The target is holo-[acyl-carrier-protein] synthase from Anoxynatronum.

Target sequence: MIIAIGVDIVEISRIQRAMEKSPRFLERILRSSEIKRLMDKGLPVSSAAGYFAAKEAVSKVLGTGIGKIAWHEIEICHDDAGAPGVTLFGSARQIADRKGIDQILVSISHDRCSAIATALGQKMDTRG

Starting binder sequence: DDDDDDDDDDELAMLFLSLMTYIFILLRRGGIPPDPDEADRLGKALGKPFKKEFERLLKKYSKEEIEENAEEFAEEFLRKRGYKVVPR

Nothing here is measured by experiment: all structures and effects on binding are computational predictions.

## Mutant 1

The binder mutant carrying aspartate 9 to glutamate and proline 36 to serine is predicted to bind the target better than the starting design. In the binder's second helix, Pro36 only grazes the target, whereas Ser36 hydrogen-bonds to target Asp8 and Lys60. A small hydroxyl side chain plausibly suits this charged spot. Glu9, in the first helix, lies near the like charge of target Asp125, where Asp9 had no steady contact. Serine is the likelier contributor, though the two are not tested apart. This mutant becomes the working design.

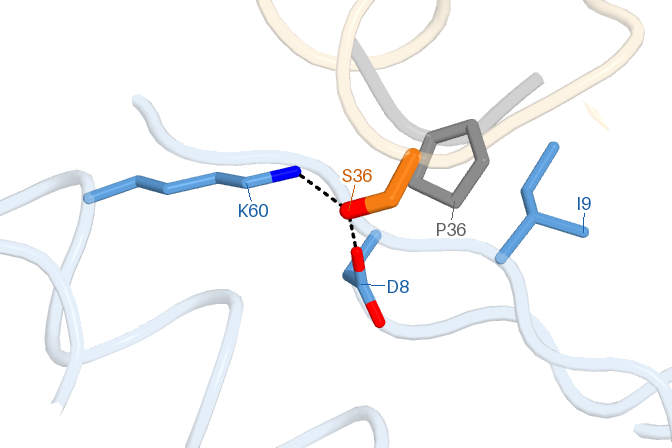
Proline 36 to serine beside target Asp8, Ile9 and Lys60, with the old side chain gray, the new one orange and target residues blue, as in all close-ups. Throughout, dashed lines are the polar contacts of just the one model drawn; the description keeps to bonds found in a majority of the models.

## Mutant 2

Methionine 14 to leucine and arginine 28 to tryptophan are evaluated together, giving a much looser predicted binder than the working design. Both sit in the first helix. Met14 rests against target Leu105, while Arg28 touches target Ile9, forms a salt bridge with Glu11 and hydrogen-bonds to Ser114. Tryptophan cannot supply that charge, but the mutant has no reliable modelled placement, so the cause is uncertain. Neither substitution is kept.

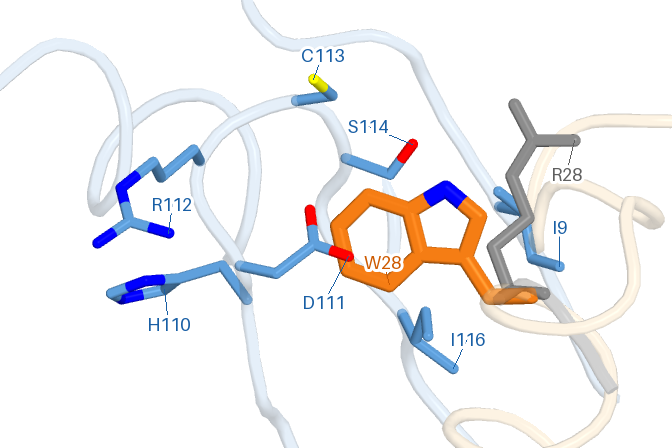
Arginine 28 to tryptophan, laid onto the earlier design's pose, near target Ile9, Asp111 and Ser114.

## Mutant 3

As a result of aspartate 4 to glycine and leucine 17 to threonine, predicted affinity is gained. Binder position 4, in a loop, has no steady contact in either form. In the first helix, the shorter Thr17 keeps leucine's contacts with target Val106, Ser107 and Thr118 but gives up Leu105, Ala119 and Leu120. Fewer contacts do not explain a gain, though a compact residue may let the helix settle better against the strands. Both substitutions enter the working design.

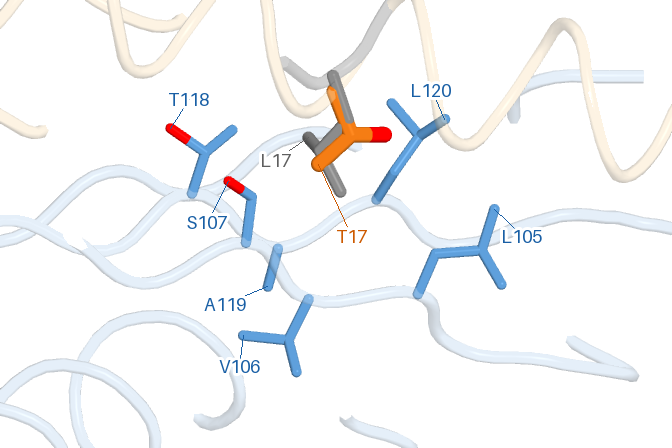
Leucine 17 to threonine among target Leu105, Val106, Ser107, Thr118 and Leu120.

## Mutant 4

Methionine 14 to lysine with serine 18 to isoleucine greatly weakens predicted binding. Lys14 still lies against target Leu105, and Ile18, like the serine, only brushes target Ser107. A charge beside a hydrophobic leucine may be costly. The binder gains hydrogen bonds elsewhere but loses nonpolar contacts with target Ile2, Ile5 and Val7. The working design stays.

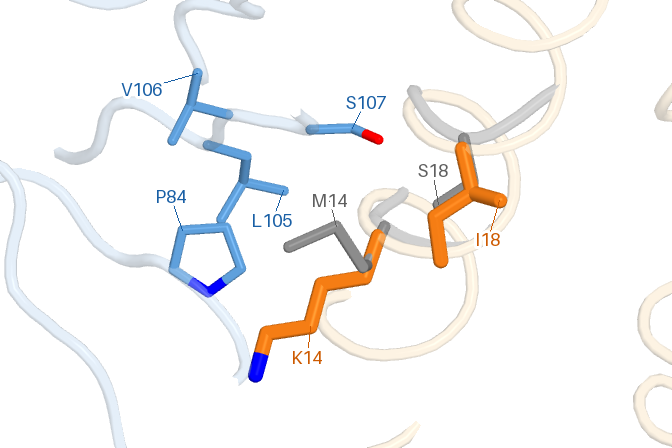
Methionine 14 to lysine and serine 18 to isoleucine near target Leu105, Val106 and Ser107.

## Mutant 5

The mutant with serine 36 to histidine and lysine 44 to phenylalanine is a far worse predicted binder than the working design, and its position on the target is unresolved. Binder Lys44, in the second helix, has only glancing contact with target Ile5 and Lys60. Ser36 has more to lose, and a histidine ring may not fit where its hydroxyl meets target Asp8 and Lys60. The pair is dropped.

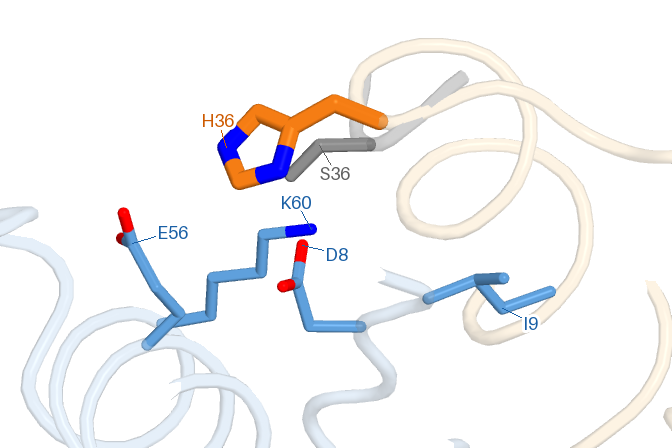
Serine 36 to histidine near target Asp8, Ile9, Glu56 and Lys60.

## Mutant 6

Next are arginine 28 to proline and alanine 39 to lysine, which yield a much looser predicted binder with no dependable docking. Proline could distort the first helix and remove Arg28's contacts with target Ile9, Ile116 and Ser114. In the second helix, lysine would put a charge where Ala39 meets the hydrophobic target residues Val7 and Ile9. Either could be responsible, and neither is retained.

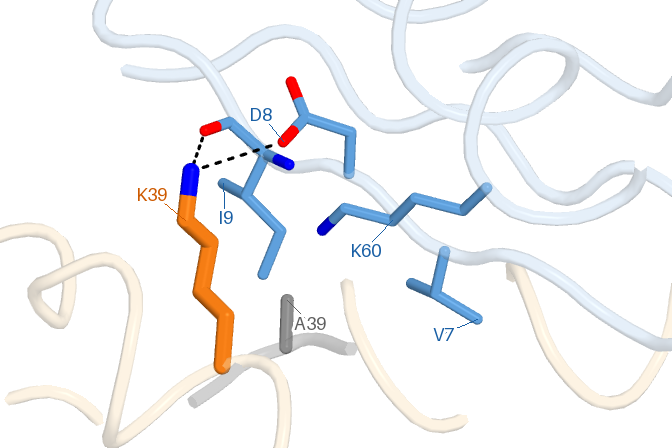
Alanine 39 to lysine near target Val7, Asp8, Ile9 and Lys60.

## Mutant 7

With alanine 13 to arginine and phenylalanine 16 to tryptophan, much predicted affinity is lost. In the working design's first helix, Ala13 skims target Leu105, Leu120 and Gln122, and Phe16 nestles against target Ile2 and Leu120. Enlarging both may crowd this patch, although the modelled complex is too uncertain to show it. Both are discarded.

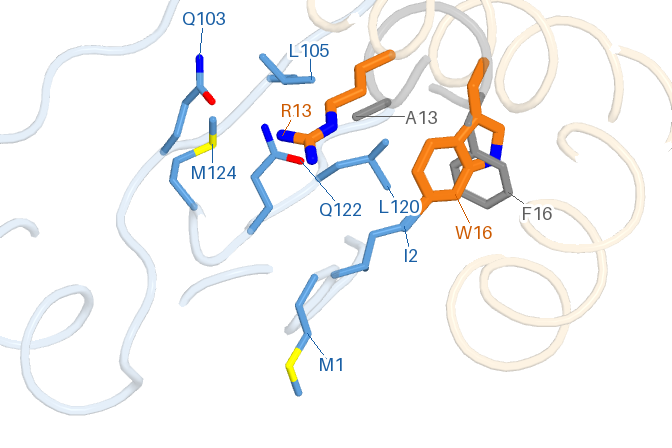
Alanine 13 to arginine and phenylalanine 16 to tryptophan near target Ile2, Leu105, Leu120 and Gln122.

## Mutant 8

Threonine 17 to tyrosine with serine 18 to glutamine sharply weakens predicted binding, leaving no credible arrangement on the target. Binder Thr17 sits close against target Val106, Ser107 and Thr118, where an aromatic ring probably lacks room. Ser18 has little contact to lose, but glutamine is larger and may contribute. The working design is unchanged.

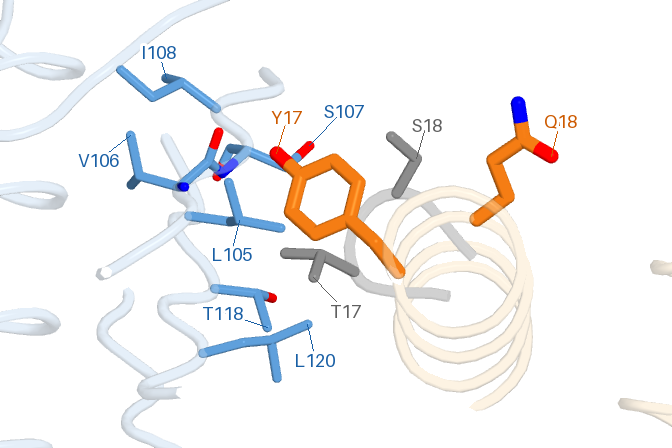
Threonine 17 to tyrosine and serine 18 to glutamine near target Val106, Ser107 and Thr118.

## Mutant 9

The mutant combining arginine 28 to glutamate and aspartate 35 to glycine is predicted to bind far worse than the working design and cannot be placed with confidence. Glutamate reverses the charge near target Glu11 and Asp111, so repulsion is a reasonable inference. Binder Asp35 has no steady target contact, though glycine could loosen its loop. Neither is carried forward.

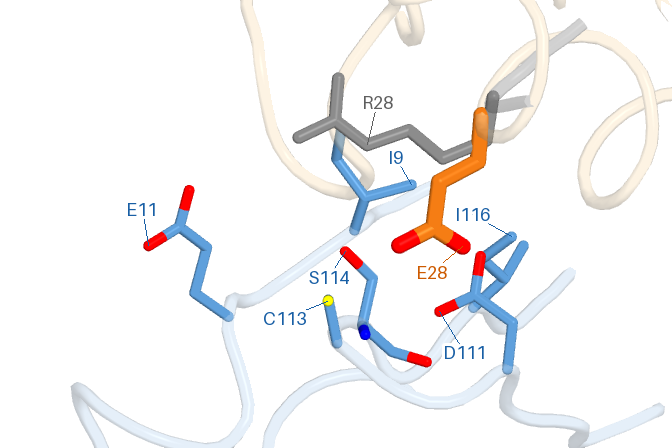
Arginine 28 to glutamate, laid onto the earlier design's pose, near target Glu11, Asp111 and Ser114.

## Mutant 10

Here the substitutions are methionine 14 to lysine and threonine 21 to aspartate, and the predicted binder is much looser, with no settled orientation. Thr21, in the first helix, hydrogen-bonds to target Ser107 and Thr118. Aspartate would bring a charge into that close contact, probably at a cost in lost hydration. Lys14 also appears in mutant 4, so aspartate cannot be singled out. Both are set aside.

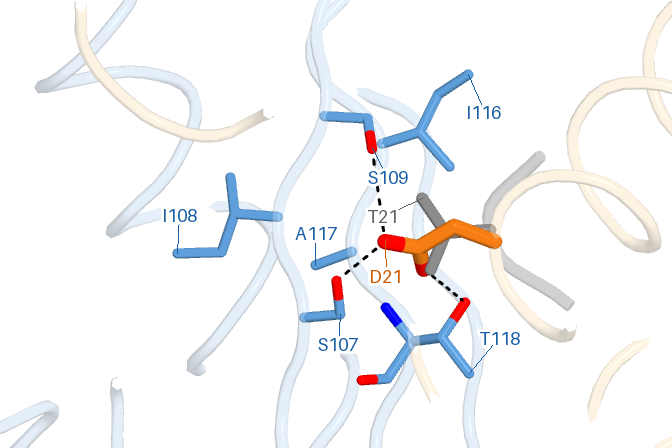
Threonine 21 to aspartate near target Ser107, Ser109, Ile116 and Thr118.

## Mutant 11

Following methionine 14 to tryptophan and serine 36 to tryptophan, predicted affinity falls steeply and no trustworthy complex emerges. One bulky ring replaces the flexible chain against target Leu105. The other replaces the hydroxyl bonded to target Asp8 and Lys60. Crowding at either site is plausible, and the working design stands.

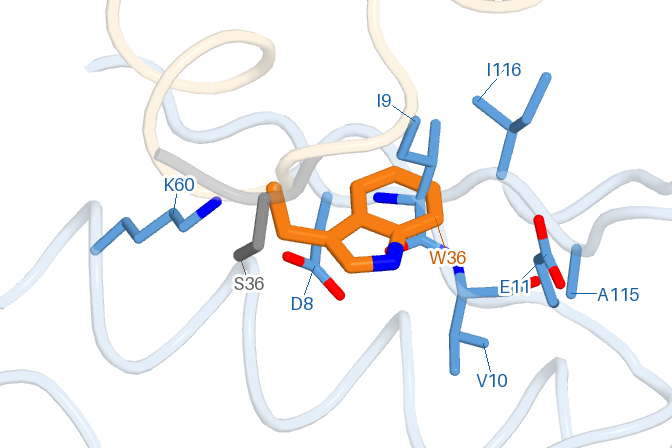
Serine 36 to tryptophan, laid onto the earlier design's pose, near target Asp8, Ile9 and Lys60.

## Mutant 12

Serine 36 to methionine with alanine 39 to serine greatly weakens predicted binding, and the binder's location is unclear. Methionine cannot reproduce the hydroxyl's bonds to target Asp8 and Lys60, while Ser39 adds polarity beside target Val7 and Ile9. Every larger replacement for Ser36 so far accompanies a large predicted loss, though always with a second substitution. These two are not kept.

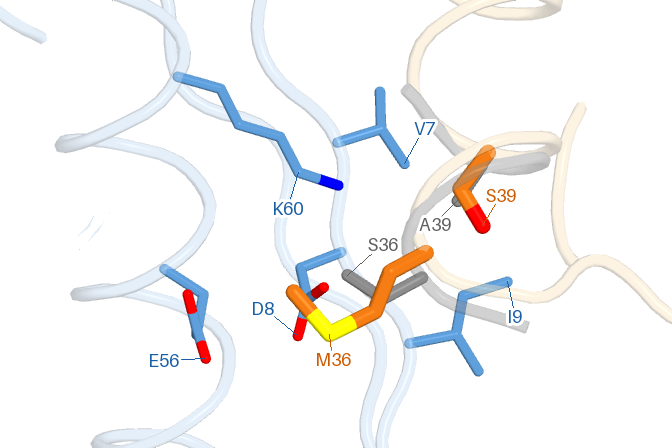
Serine 36 to methionine and alanine 39 to serine near target Val7, Asp8, Ile9 and Lys60.

## Mutant 13

The mutant bearing alanine 13 to tryptophan and phenylalanine 16 to methionine is a far worse predicted binder, without a convincing fit to the target. As in mutant 7, a large residue at binder position 13 coincides with loss of the phenylalanine against target Ile2 and Leu120. Crowding and poorer hydrophobic fit cannot be told apart. The pair is dropped.

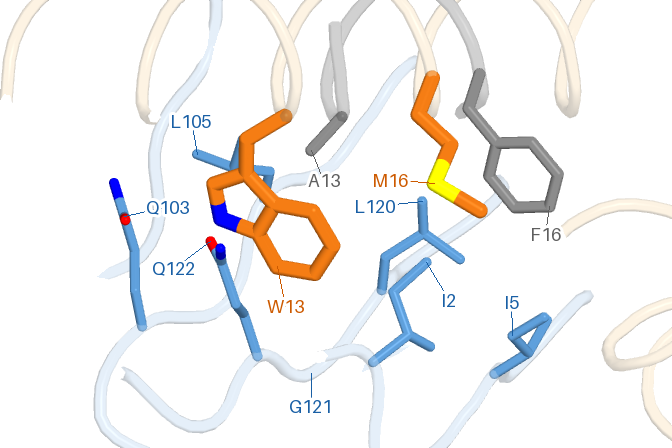
Alanine 13 to tryptophan and phenylalanine 16 to methionine near target Ile2, Leu105, Leu120 and Gln122.

## Mutant 14

Aspartate 10 to asparagine, alanine 13 to asparagine and alanine 39 to tyrosine together give a tighter predicted binder than the working design. Binder positions 10 and 13, in the first helix, go from marginal contact to hydrogen bonds with target Gln122. Amides suit a glutamine partner because they both donate and accept. Tyr39 keeps alanine's contact with target Ile9 but not Val7. Elsewhere, binder Glu9 gains a hydrogen bond to the backbone of target Met1. Credit cannot be divided, and all three substitutions join the working design.

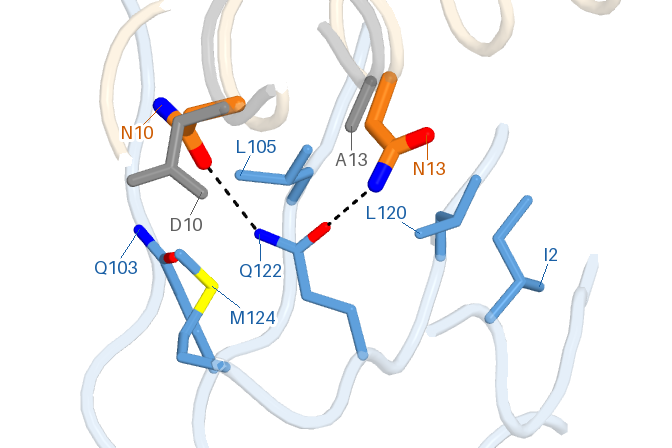
Alanine 13 to asparagine and aspartate 10 to asparagine near target Gln103, Leu105, Gln122 and Met124.

## Mutant 15

After arginine 28 to lysine and aspartate 40 to glutamate, predicted affinity is about the same. Lys28 trades arginine's contact with target Ile9 for a salt bridge to Asp111 and a contact with Ser114. Glu40, in the second helix, adds a salt bridge to the existing contact with target Lys60. Losses elsewhere, including binder Ile25 against target His110, may offset these pairings. The working design is retained.

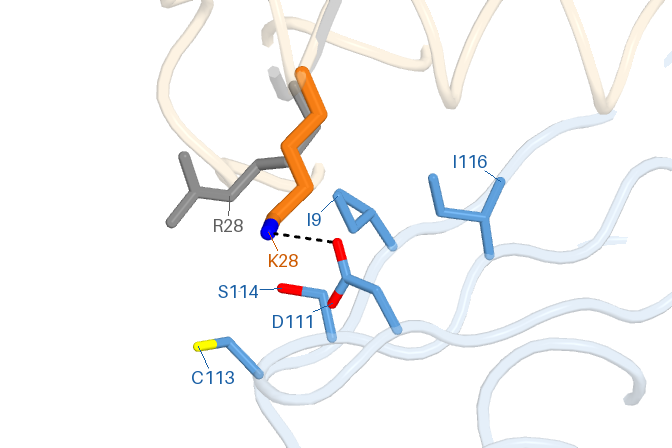
Arginine 28 to lysine near target Ile9, Asp111 and Ser114.

## Mutant 16

Threonine 17 to glutamine with lysine 51 to aspartate strongly weakens predicted binding. Gln17 hydrogen-bonds to target Thr118 and reaches Leu105, Val106, Ser107 and Leu120. However, binder Met14 loses target Leu105, and binder Thr21 and Phe24 lose target Ile116. As with leucine and tyrosine, a larger residue here may displace the helix. Asp51, in the second helix, also forfeits lysine's contact with target Ile2. Neither is adopted.

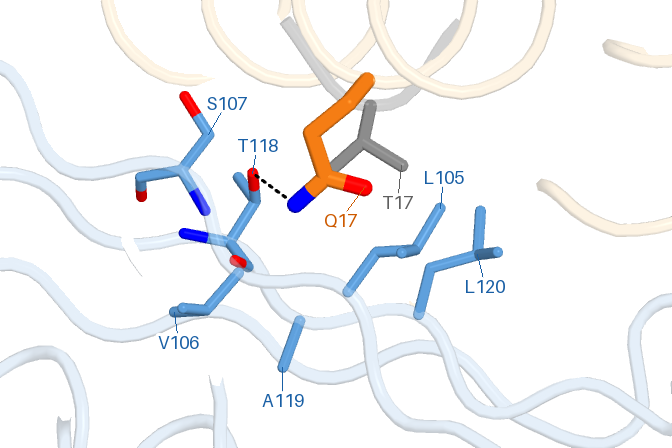
Threonine 17 to glutamine among target Leu105, Val106, Ser107, Thr118 and Leu120.

## Mutant 17

The mutant with asparagine 13 to aspartate, tyrosine 39 to histidine and aspartate 40 to serine is predicted to bind far worse, and its pose is unreliable. Asp13 lacks the amide donor of the residue bonded to target Gln122. His39 offers target Ile9 a more polar ring, and Ser40 removes a negative charge beside target Lys60. Any of these could matter, and none is kept.

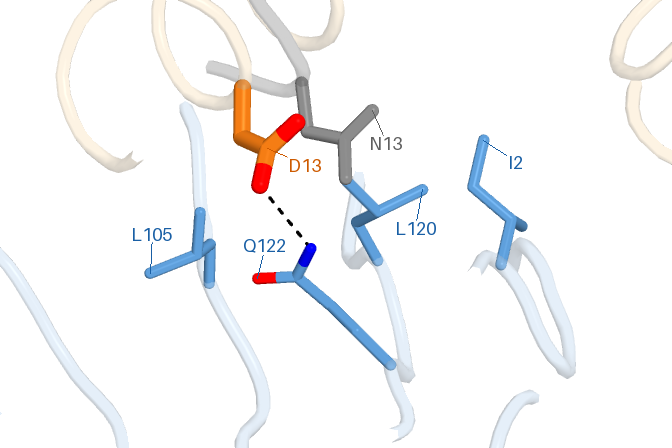
Asparagine 13 to aspartate near target Ile2, Leu105, Leu120 and Gln122.

## Mutant 18

Phenylalanine 24 to valine and aspartate 40 to glutamate produce a looser predicted binder than the working design. Val24, in the first helix, still touches target Val7 and Ile116, but presumably covers less of them than the ring does. Glu40 contacts target Lys60, this time without a salt bridge. Since Glu40 also occurs in the roughly neutral mutant 15, valine is the likelier cause, though it is not isolated. Both are discarded.

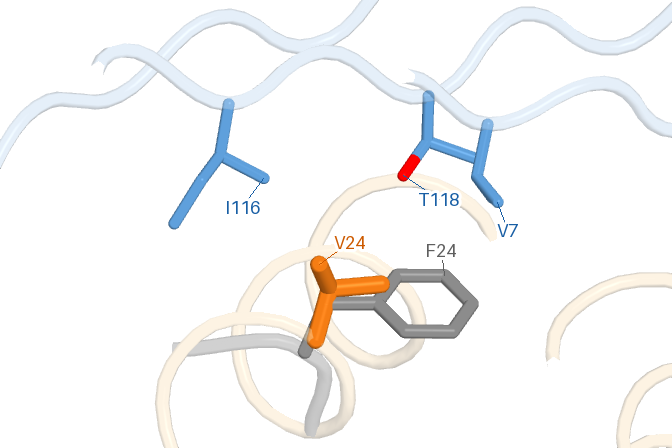
Phenylalanine 24 to valine near target Val7, Ile116 and Thr118.

## The final design

The best design overall is mutant 14, predicted to bind far better than the start, with a confidently modelled interface. It carries the substitutions from mutants 1, 3 and 14: Gly4, Glu9, Asn10, Asn13, Thr17, Ser36 and Tyr39.

Final binder sequence: DDDGDDDDENELNMLFTSLMTYIFILLRRGGIPPDSDEYDRLGKALGKPFKKEFERLLKKYSKEEIEENAEEFAEEFLRKRGYKVVPR

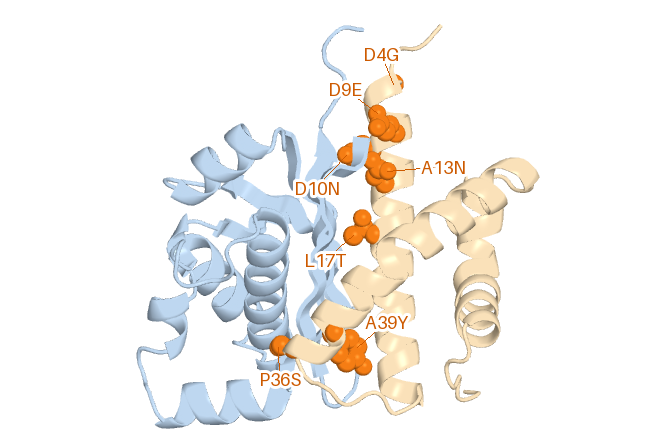
The whole final complex, with the target pale blue, the binder pale orange and the side chains that differ from the start as orange spheres.

## What this target wants

The predictions favor a helix lying along the target's strands, with hydrophobic side chains facing its nonpolar patches. Binder Met14 meets target Leu105, Phe16 covers target Ile2, Ile5 and Leu120, Phe24 covers target Val7 and Ile116, and Ile25 rests on target Ser109, His110 and Ile116. From the second helix, Tyr39 meets target Ile9.

At close polar contacts, they favor compact, uncharged residues. These are binder Thr17 and Thr21 at target Thr118 and Ser107, Ser36 at target Asp8 and the Ile9 backbone, and Asn10 and Asn13 at target Gln122. Either arginine or lysine appears acceptable at binder position 28, and an acidic residue at 40 complements target Lys60.

The predictions disfavor bulky residues at binder positions 13, 17 and 36, new charges at 13, 14, 21 or 39, replacement of either interface phenylalanine, and loss of the positive charge at 28. Because every mutant combines substitutions, these preferences are inferences. Extra hydrogen bonds or salt bridges do not by themselves improve predicted binding, and appear to help only when the surrounding fit is preserved.